The starting design is a helical minibinder of 94 residues, set against an MD-2-related lipid-recognition domain-containing protein from sand flies (Phlebotominae). Every structure and every change in binding described here comes from computation, with nothing measured at the bench.

Target: MFRYILVGLLAAGISADLMDGITPCPNNVPLPLDVYVYGCDSLPCWVHNGDIVYFEMDFRVERFTQTLKPGVSLILGPLQIPFEIPPEDQDACGGLIGIVRCPLYQDDIARYGLGMKVEAPVSGVTVNLEFWLEDDWGQRVVCYRREQRIDQPRAIGEK

Starting design: MPDFIKTPEEAERIERALAALRPDFPVLVLLRIAADRGDPDDQDDFKRYFKAVQGKLMPLANIPPEDAEELVKADLKRHLAEYVRRHGPEALAA

Folding the sequences together gives this model.
Amino acid sequence: MFRYILVGLLAAGISADLMDGITPCPNNVPLPLDVYVYGCDSLPCWVHNGDIVYFEMDFRVERFTQTLKPGVSLILGPLQIPFEIPPEDQDACGGLIGIVRCPLYQDDIARYGLGMKVEAPVSGVTVNLEFWLEDDWGQRVVCYRREQRIDQPRAIGEK
Amino acid sequence: MPDFIKTPEEAERIERALAALRPDFPVLVLLRIAADRGDPDDQDDFKRYFKAVQGKLMPLANIPPEDAEELVKADLKRHLAEYVRRHGPEALAA
């Protein structure tokens, strides 16, 4: 318990722990212990379509986990739009932070980080972003949902 | 300053973002020192932590990954130089 609090406090300088706005995925997949979205003070986080979003999460694995693969979907009403993870991020073990590495053993706690360019077919909406990690058996070891506001693309030349 | 910085406003945003990430740089320095000793696991630890610092910098400074990588490398070089000044060059050898 206190290890999670210490890690969260040390990481919280420019981001907020957003667990109050984090909701579970279907099928009782474990929630992360903490989620931090950088550049975001409160949910929903606001980005322009085409911006990069970066988040970190602490999570516990319930069993021996040899590999990890990420998954992202944008949920808008009845639509669930899979987000394509670039090849360089498909091995989520490469996104584990600190000295924890795959394989993970039962009850290990790890911190995972991912940056992704938000590209949605529509702007001016709030979607539910669903993120998960799958193990080497294809089981989701952790999953969460959060709101993401996606505004119009930045004007050409605007940074 | 890196070539991709075009305005004083961009420079200021980047400086604030790097200042916000300052607590990560002592960790990154120690991981870099360990990685330079050649153990592949230590090299992997450094690479993954570097990627995390780069990842945080992107939204805070509103810059693409390649520009963030350049900035993290440059700032790490400065922090490493400061570490060696404080602890002596023998701190790099283990």

The binder rests mainly on its second helix. Near one end, its Asp41 and Asp45 meet the target's Arg101, with Asp45 forming a salt bridge and also touching the target's Ile99. The binder's Arg48 hydrogen bonds to the backbone of the same target loop, its Tyr49 and Ala52 lie against the target's Ile97, and its Lys51 pairs with the target's Asp89.

Farther along, the binder's Lys56 and Pro59 sit on the target's Tyr38 and Tyr54, and Lys56 also reaches the target's Glu56. The binder's Met58 and Pro65 cover the target's Ile52, while Ala20 in the first helix touches the target's Ile14. Each mutant below carries one substitution in the binder and is compared with the running best, which begins as this design.

Is the binder predicted to bind better or worse after Gln54Arg? Better. Position 54 lies in the second helix, and neither the glutamine nor the arginine keeps a steady contact with the target in this comparison. A longer, positively charged side chain might be drawn toward nearby acidic groups, but the contacts do not account for the gain. This mutant becomes the running best.

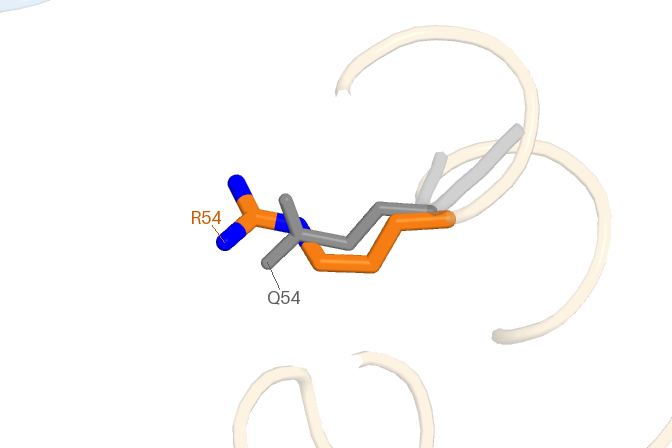
Gln54Arg, with the old side chain in gray and the new one in orange; target residues are blue in these close-ups, but none is near enough to appear here. Throughout, dashed lines are the polar contacts of just the one model drawn; the text follows the consensus of the predictions, so the two can differ.

What is the expected binding outcome of Met58Phe? Probably diminished binding. Both side chains extend from the second helix onto the target's Ile52, so the hydrophobic contact survives. One possible reading is that flexible methionine molds itself around the branched isoleucine better than a rigid, flat ring can. Met58 stays.

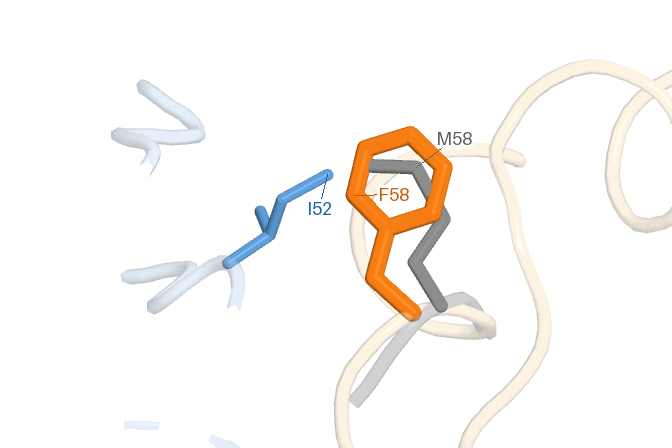
Met58Phe beside the target's Ile52.

Is the Leu60Val mutant predicted to bind the target more strongly? No, it appears comparable. Leu60, late in the second helix, only grazes the target's Tyr38 and Gly39, and the shorter valine grazes Gly39 alone. So light a touch seems to leave little to lose, and the running best keeps its leucine.

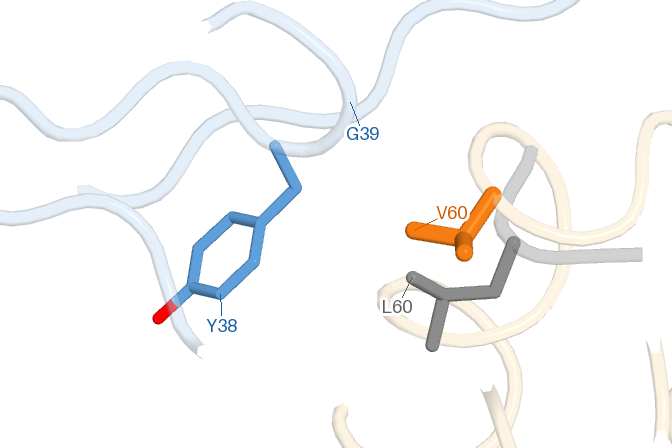
Leu60Val with the target's Tyr38 and Gly39.

If Tyr49Asp is made, is the predicted result a stronger or weaker binder? Much weaker. In the running best, Tyr49 lays its ring from the second helix against the target's Ile97. The mutant cannot be placed on the target with confidence, so its contacts are unknown. Aspartate offers little nonpolar surface and is costly to shield from water, which probably makes it a poor neighbor for isoleucine. Tyr49 is retained.

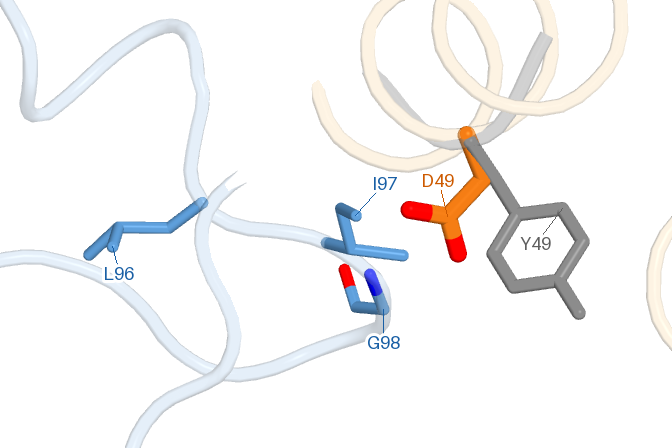
Tyr49Asp, with the mutant laid onto the earlier design's pose, near the target's Leu96, Ile97 and Gly98.

Is Lys56Arg a predicted upgrade? Yes, an upgrade. In the running best, this second-helix lysine rests on the target's Tyr38 and Tyr54, though the salt bridge seen in the starting design is absent. Arginine keeps that packing, hydrogen bonds to Tyr38 and forms a salt bridge with the target's Glu56.

Its flat guanidinium group is well suited to lying against aromatic rings while donating hydrogen bonds. Those benefits apparently outweigh its closeness to the target's Arg111, which carries the same charge. Arg56 joins Arg54 in the running best.

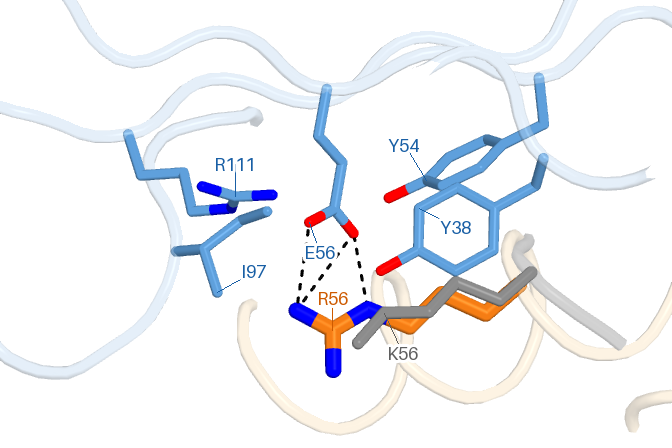
Lys56Arg among the target's Tyr38, Tyr54, Glu56, Ile97 and Arg111.

Is the modelled interaction with the target likely to be reinforced by Pro64Glu? No, it is likely left as is. Position 64 is in the loop after the second helix, where proline and glutamate alike just brush the target's Ile52. The new charge finds no partner, and the substitution is not carried forward.

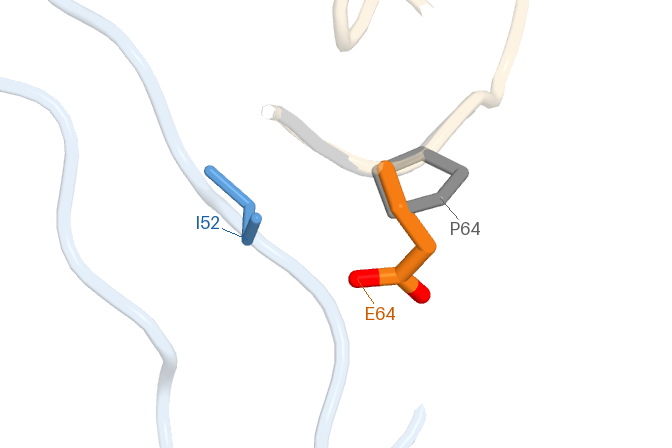
Pro64Glu near the target's Ile52.

Is the binder predicted to bind better or worse after Val27Glu? About the same. Neither residue at this first-helix position holds a steady contact with the target. Elsewhere, the binder's Leu60 picks up the target's Ile14 and its Pro65 leaves the target's Ile52, shifts that may cancel or may simply matter little. Val27 stays.

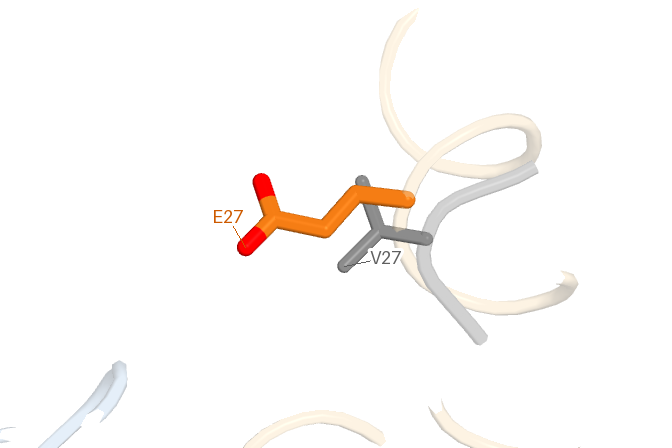
Val27Glu, with no target residue close enough to be drawn.

What is the expected binding outcome of Pro26Glu? Probably diminished binding. Like its neighbor, position 26 in the first helix has no lasting contact with the target before or after. The only gain is a contact between the binder's Leu21 and the target's Ile14, which does not explain the decline. Proline restricts the backbone, so replacing it may alter the binder's own shape, but that is conjecture. Pro26 stays.

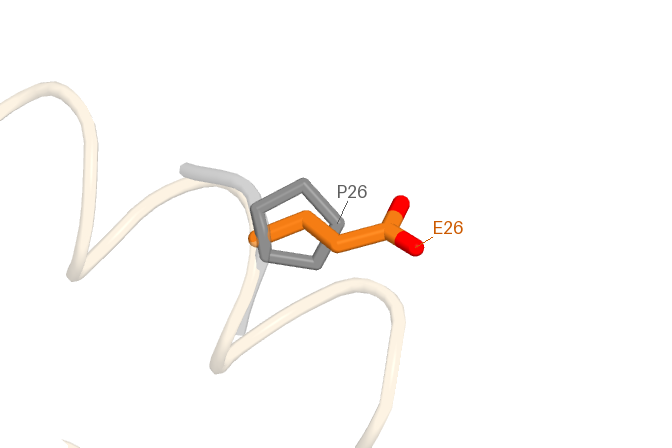
Pro26Glu, with the old binder laid onto the new pose and no target residue close enough to be drawn.

Is the Arg48Trp mutant predicted to bind the target more strongly? No, it appears to bind far more weakly. From the middle of the second helix, Arg48 lies against the target's Gly94 and hydrogen bonds to the backbone of the target's Leu96, Gly98 and Val100, despite the like charge of the target's Arg101 nearby.

No reliable arrangement of the complex emerges with tryptophan. Arginine can donate hydrogen bonds in several directions to a loop's carbonyl oxygens, whereas tryptophan has a single donor on a bulky ring and presumably cannot serve this loop in the same way. The running best keeps Arg48.

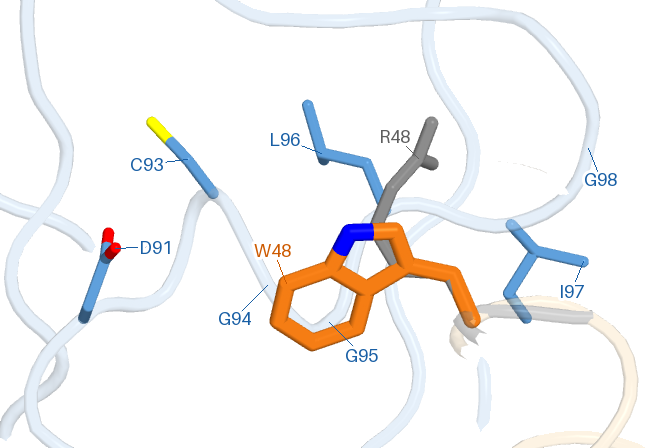
Arg48Trp, with the mutant laid onto the earlier design's pose, beside the target's Cys93, Gly94, Leu96, Ile97 and Gly98.

If Lys51Val is made, is the predicted result a stronger or weaker binder? Much weaker. Lys51, in the second helix, forms a salt bridge with the target's Asp89, while the short, uncharged valine makes no steady contact. A new backbone hydrogen bond between the binder's Asp41 and the target's Arg101 does not compensate. The lost charge pair is the likeliest cause, and valine's modest liking for helices may add to it. Lys51 is retained.

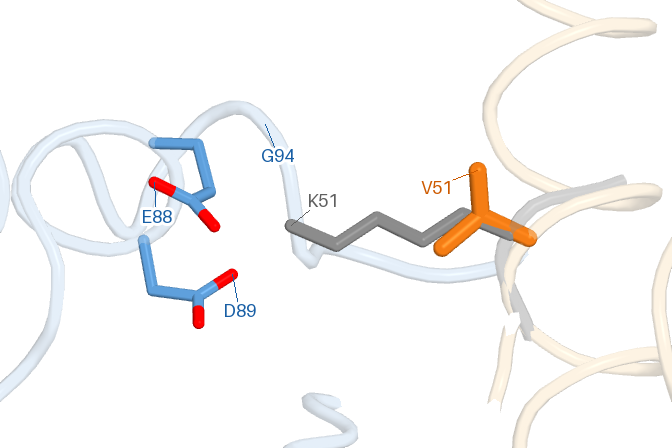
Lys51Val with the target's Glu88, Asp89 and Gly94.

Is Arg13Glu a predicted upgrade? No, more of a sidegrade. Arg13, in the first helix, makes only glancing contact with Lys159 at the target's C-terminus. Reversing the charge might seem to invite a salt bridge, but the glutamate forms no steady contact at all. The running best is unchanged.

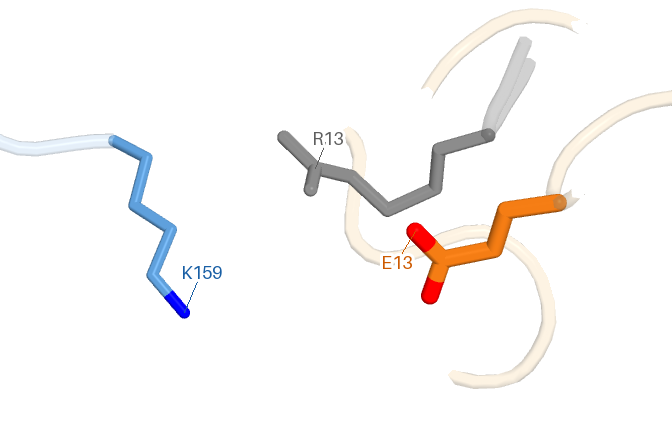
Arg13Glu near the target's Lys159.

Is the modelled interaction with the target likely to be reinforced by Arg56Tyr? No, it is likely undermined severely. Arg56 packs against the target's Tyr38 and Tyr54, hydrogen bonds to Tyr38 and pairs with the target's Glu56. With tyrosine, the binder's placement becomes too uncertain to read contacts from.

Taken together, the side chains tried here suggest that an aromatic ring is not enough, even beside the target's tyrosines. Lysine and arginine both supply a flexible stem and a positive tip, with arginine adding richer hydrogen bonding. Arg56 stays.

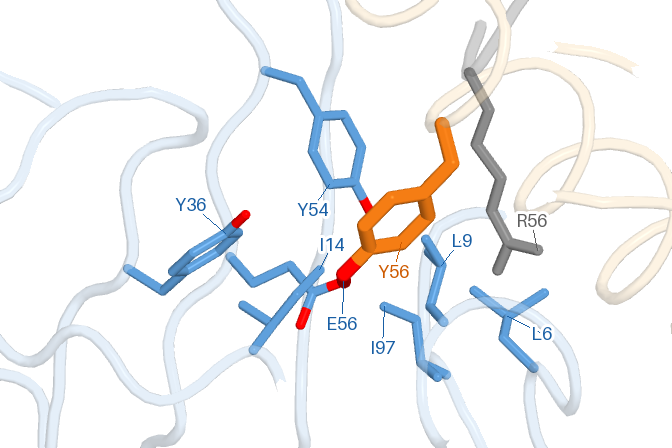
Arg56Tyr, with target residues including Tyr36, Tyr54, Glu56 and Ile97.

Is the binder predicted to bind better or worse after Glu10Arg? About the same. In the running best, Glu10 of the first helix lies against the target's Lys159 and forms a salt bridge with it. Arginine only skims the target's Gly157 and Lys159, while the binder's Asp41 gains a backbone hydrogen bond to the target's Arg101. A salt bridge to a chain end, which is often mobile and exposed to water, may be worth little. Glu10 stays.

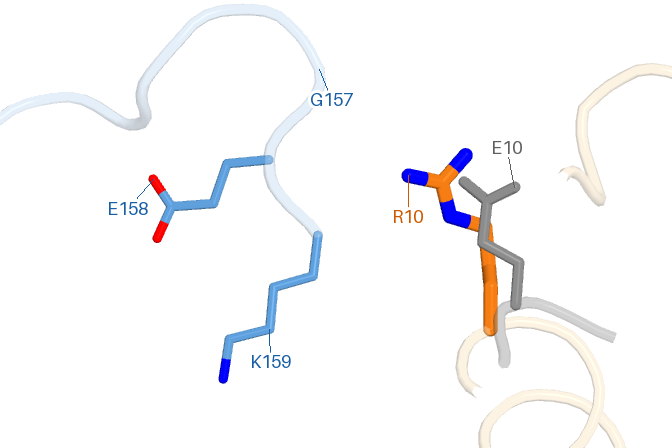
Glu10Arg beside the target's Gly157, Glu158 and Lys159.

What is the expected binding outcome of Glu10Tyr? Probably unchanged binding. Tyrosine still rests against the target's Lys159 but cannot form the salt bridge. With negative, positive and aromatic side chains all faring alike, position 10 seems to contribute little, and the glutamate again remains.

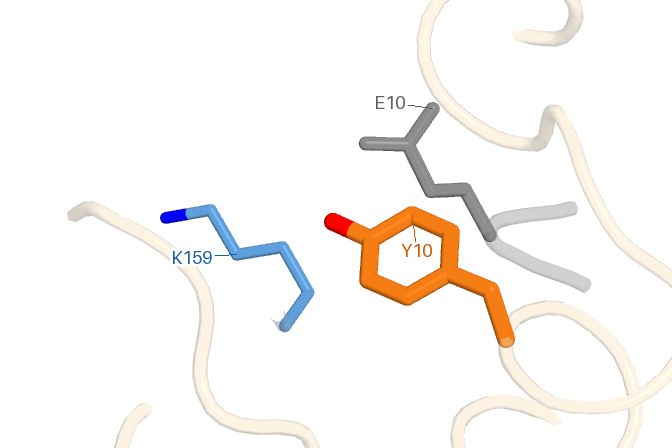
Glu10Tyr beside the target's Lys159.

Is the Pro59Gly mutant predicted to bind the target more strongly? Yes, it appears to bind more strongly. Pro59, late in the second helix, sits on the target's Tyr38 and Tyr54, whereas glycine only brushes those residues and the target's Ile52.

The new contacts arise elsewhere. The binder's Asn62 hydrogen bonds to the target's Asp51, and the target's Arg101 gains a salt bridge from the binder's Asp44 and a backbone hydrogen bond with its Asp41. The binder's Pro65 loses the target's Ile52. Removing a rigid ring plausibly lets the helix settle into a better fit at both ends. Gly59 joins Arg54 and Arg56 in the running best.

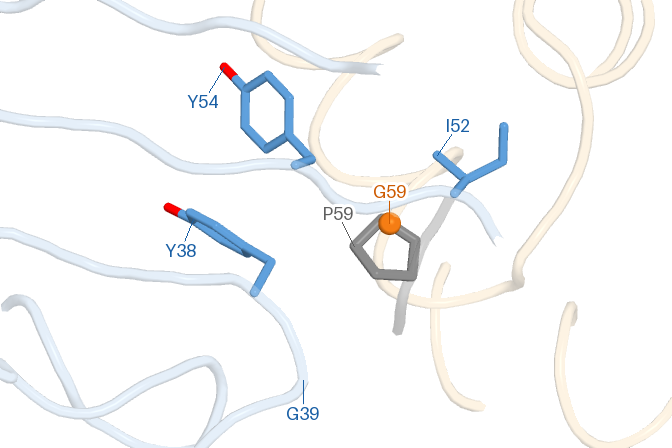
Pro59Gly with the target's Tyr38, Gly39, Ile52 and Tyr54.

If Asp44Glu is made, is the predicted result a stronger or weaker binder? Neither; it is comparable to before. Asp44, in the second helix, forms a salt bridge with the target's Arg101. The longer glutamate simply lies against that arginine, and the binder's Asp41 takes up a salt bridge to it instead. The binder's Arg48 also shifts, losing its contacts with the target's Gly94 and Gly98 and gaining a hydrogen bond to the backbone of the target's Cys93. The neighboring acids seem able to cover for one another, and Asp44 stays.

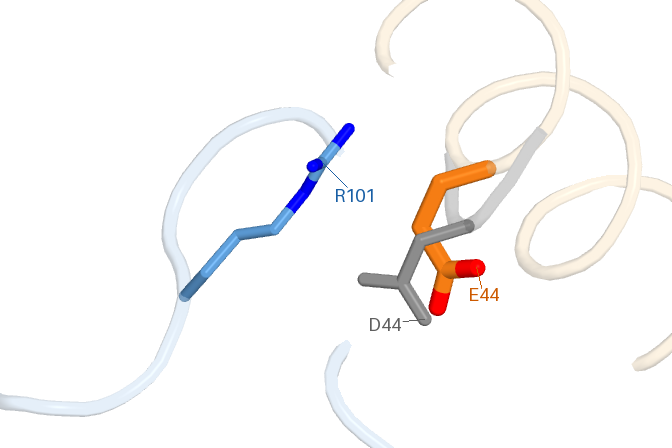
Asp44Glu beside the target's Arg101.

The best design overall carries Gln54Arg, Lys56Arg and Pro59Gly. It is predicted to bind far better than the starting design, and its modelled interface is a confident one. Here the binder's Arg54 forms a salt bridge with the target's Glu88, a contact not seen when it was introduced, and Leu60 rests on the target's Tyr38.

Final design: MPDFIKTPEEAERIERALAALRPDFPVLVLLRIAADRGDPDDQDDFKRYFKAVRGRLMGLANIPPEDAEELVKADLKRHLAEYVRRHGPEALAA

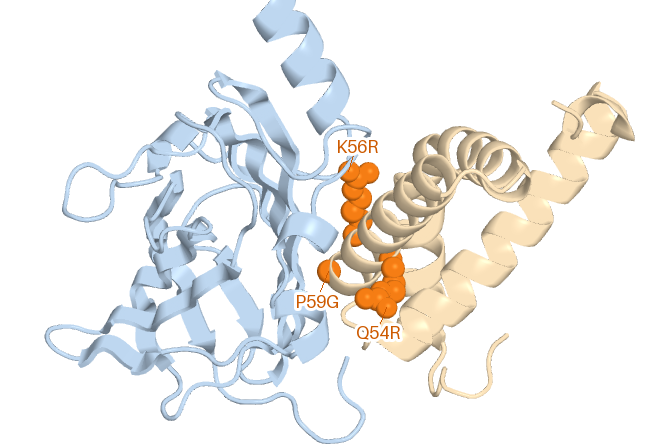
The whole final complex, with the target in pale blue, the binder in pale orange and the side chains that differ from the start as orange spheres.

For this target, the predictions favor an interface carried by the binder's second helix. They favor arginine at 48 to hydrogen bond to the target's loop backbone, a large ring such as tyrosine at 49 against the target's Ile97, and a long positive side chain at 51 for the target's Asp89. Arginine is preferred at 54, near the target's Glu88, and at 56, where it serves the target's tyrosines and Glu56 together. Flexible methionine suits 58 over the target's Ile52, and glycine suits 59, apparently letting the binder's Asn62 reach the target's Asp51. Acidic residues at 41, 44 and 45 complement the target's Arg101, although no mutant tests removing their charge.

The predictions weigh most heavily against tryptophan at 48, aspartate at 49, valine at 51 and tyrosine at 56, and also disfavor phenylalanine at 58 and glutamate in place of Pro26. The substitutions tried at binder positions 10, 13, 27, 60 and 64 make little predicted difference, so charge pairing with the target's C-terminal tail looks much less valuable than keeping the second helix's contacts intact.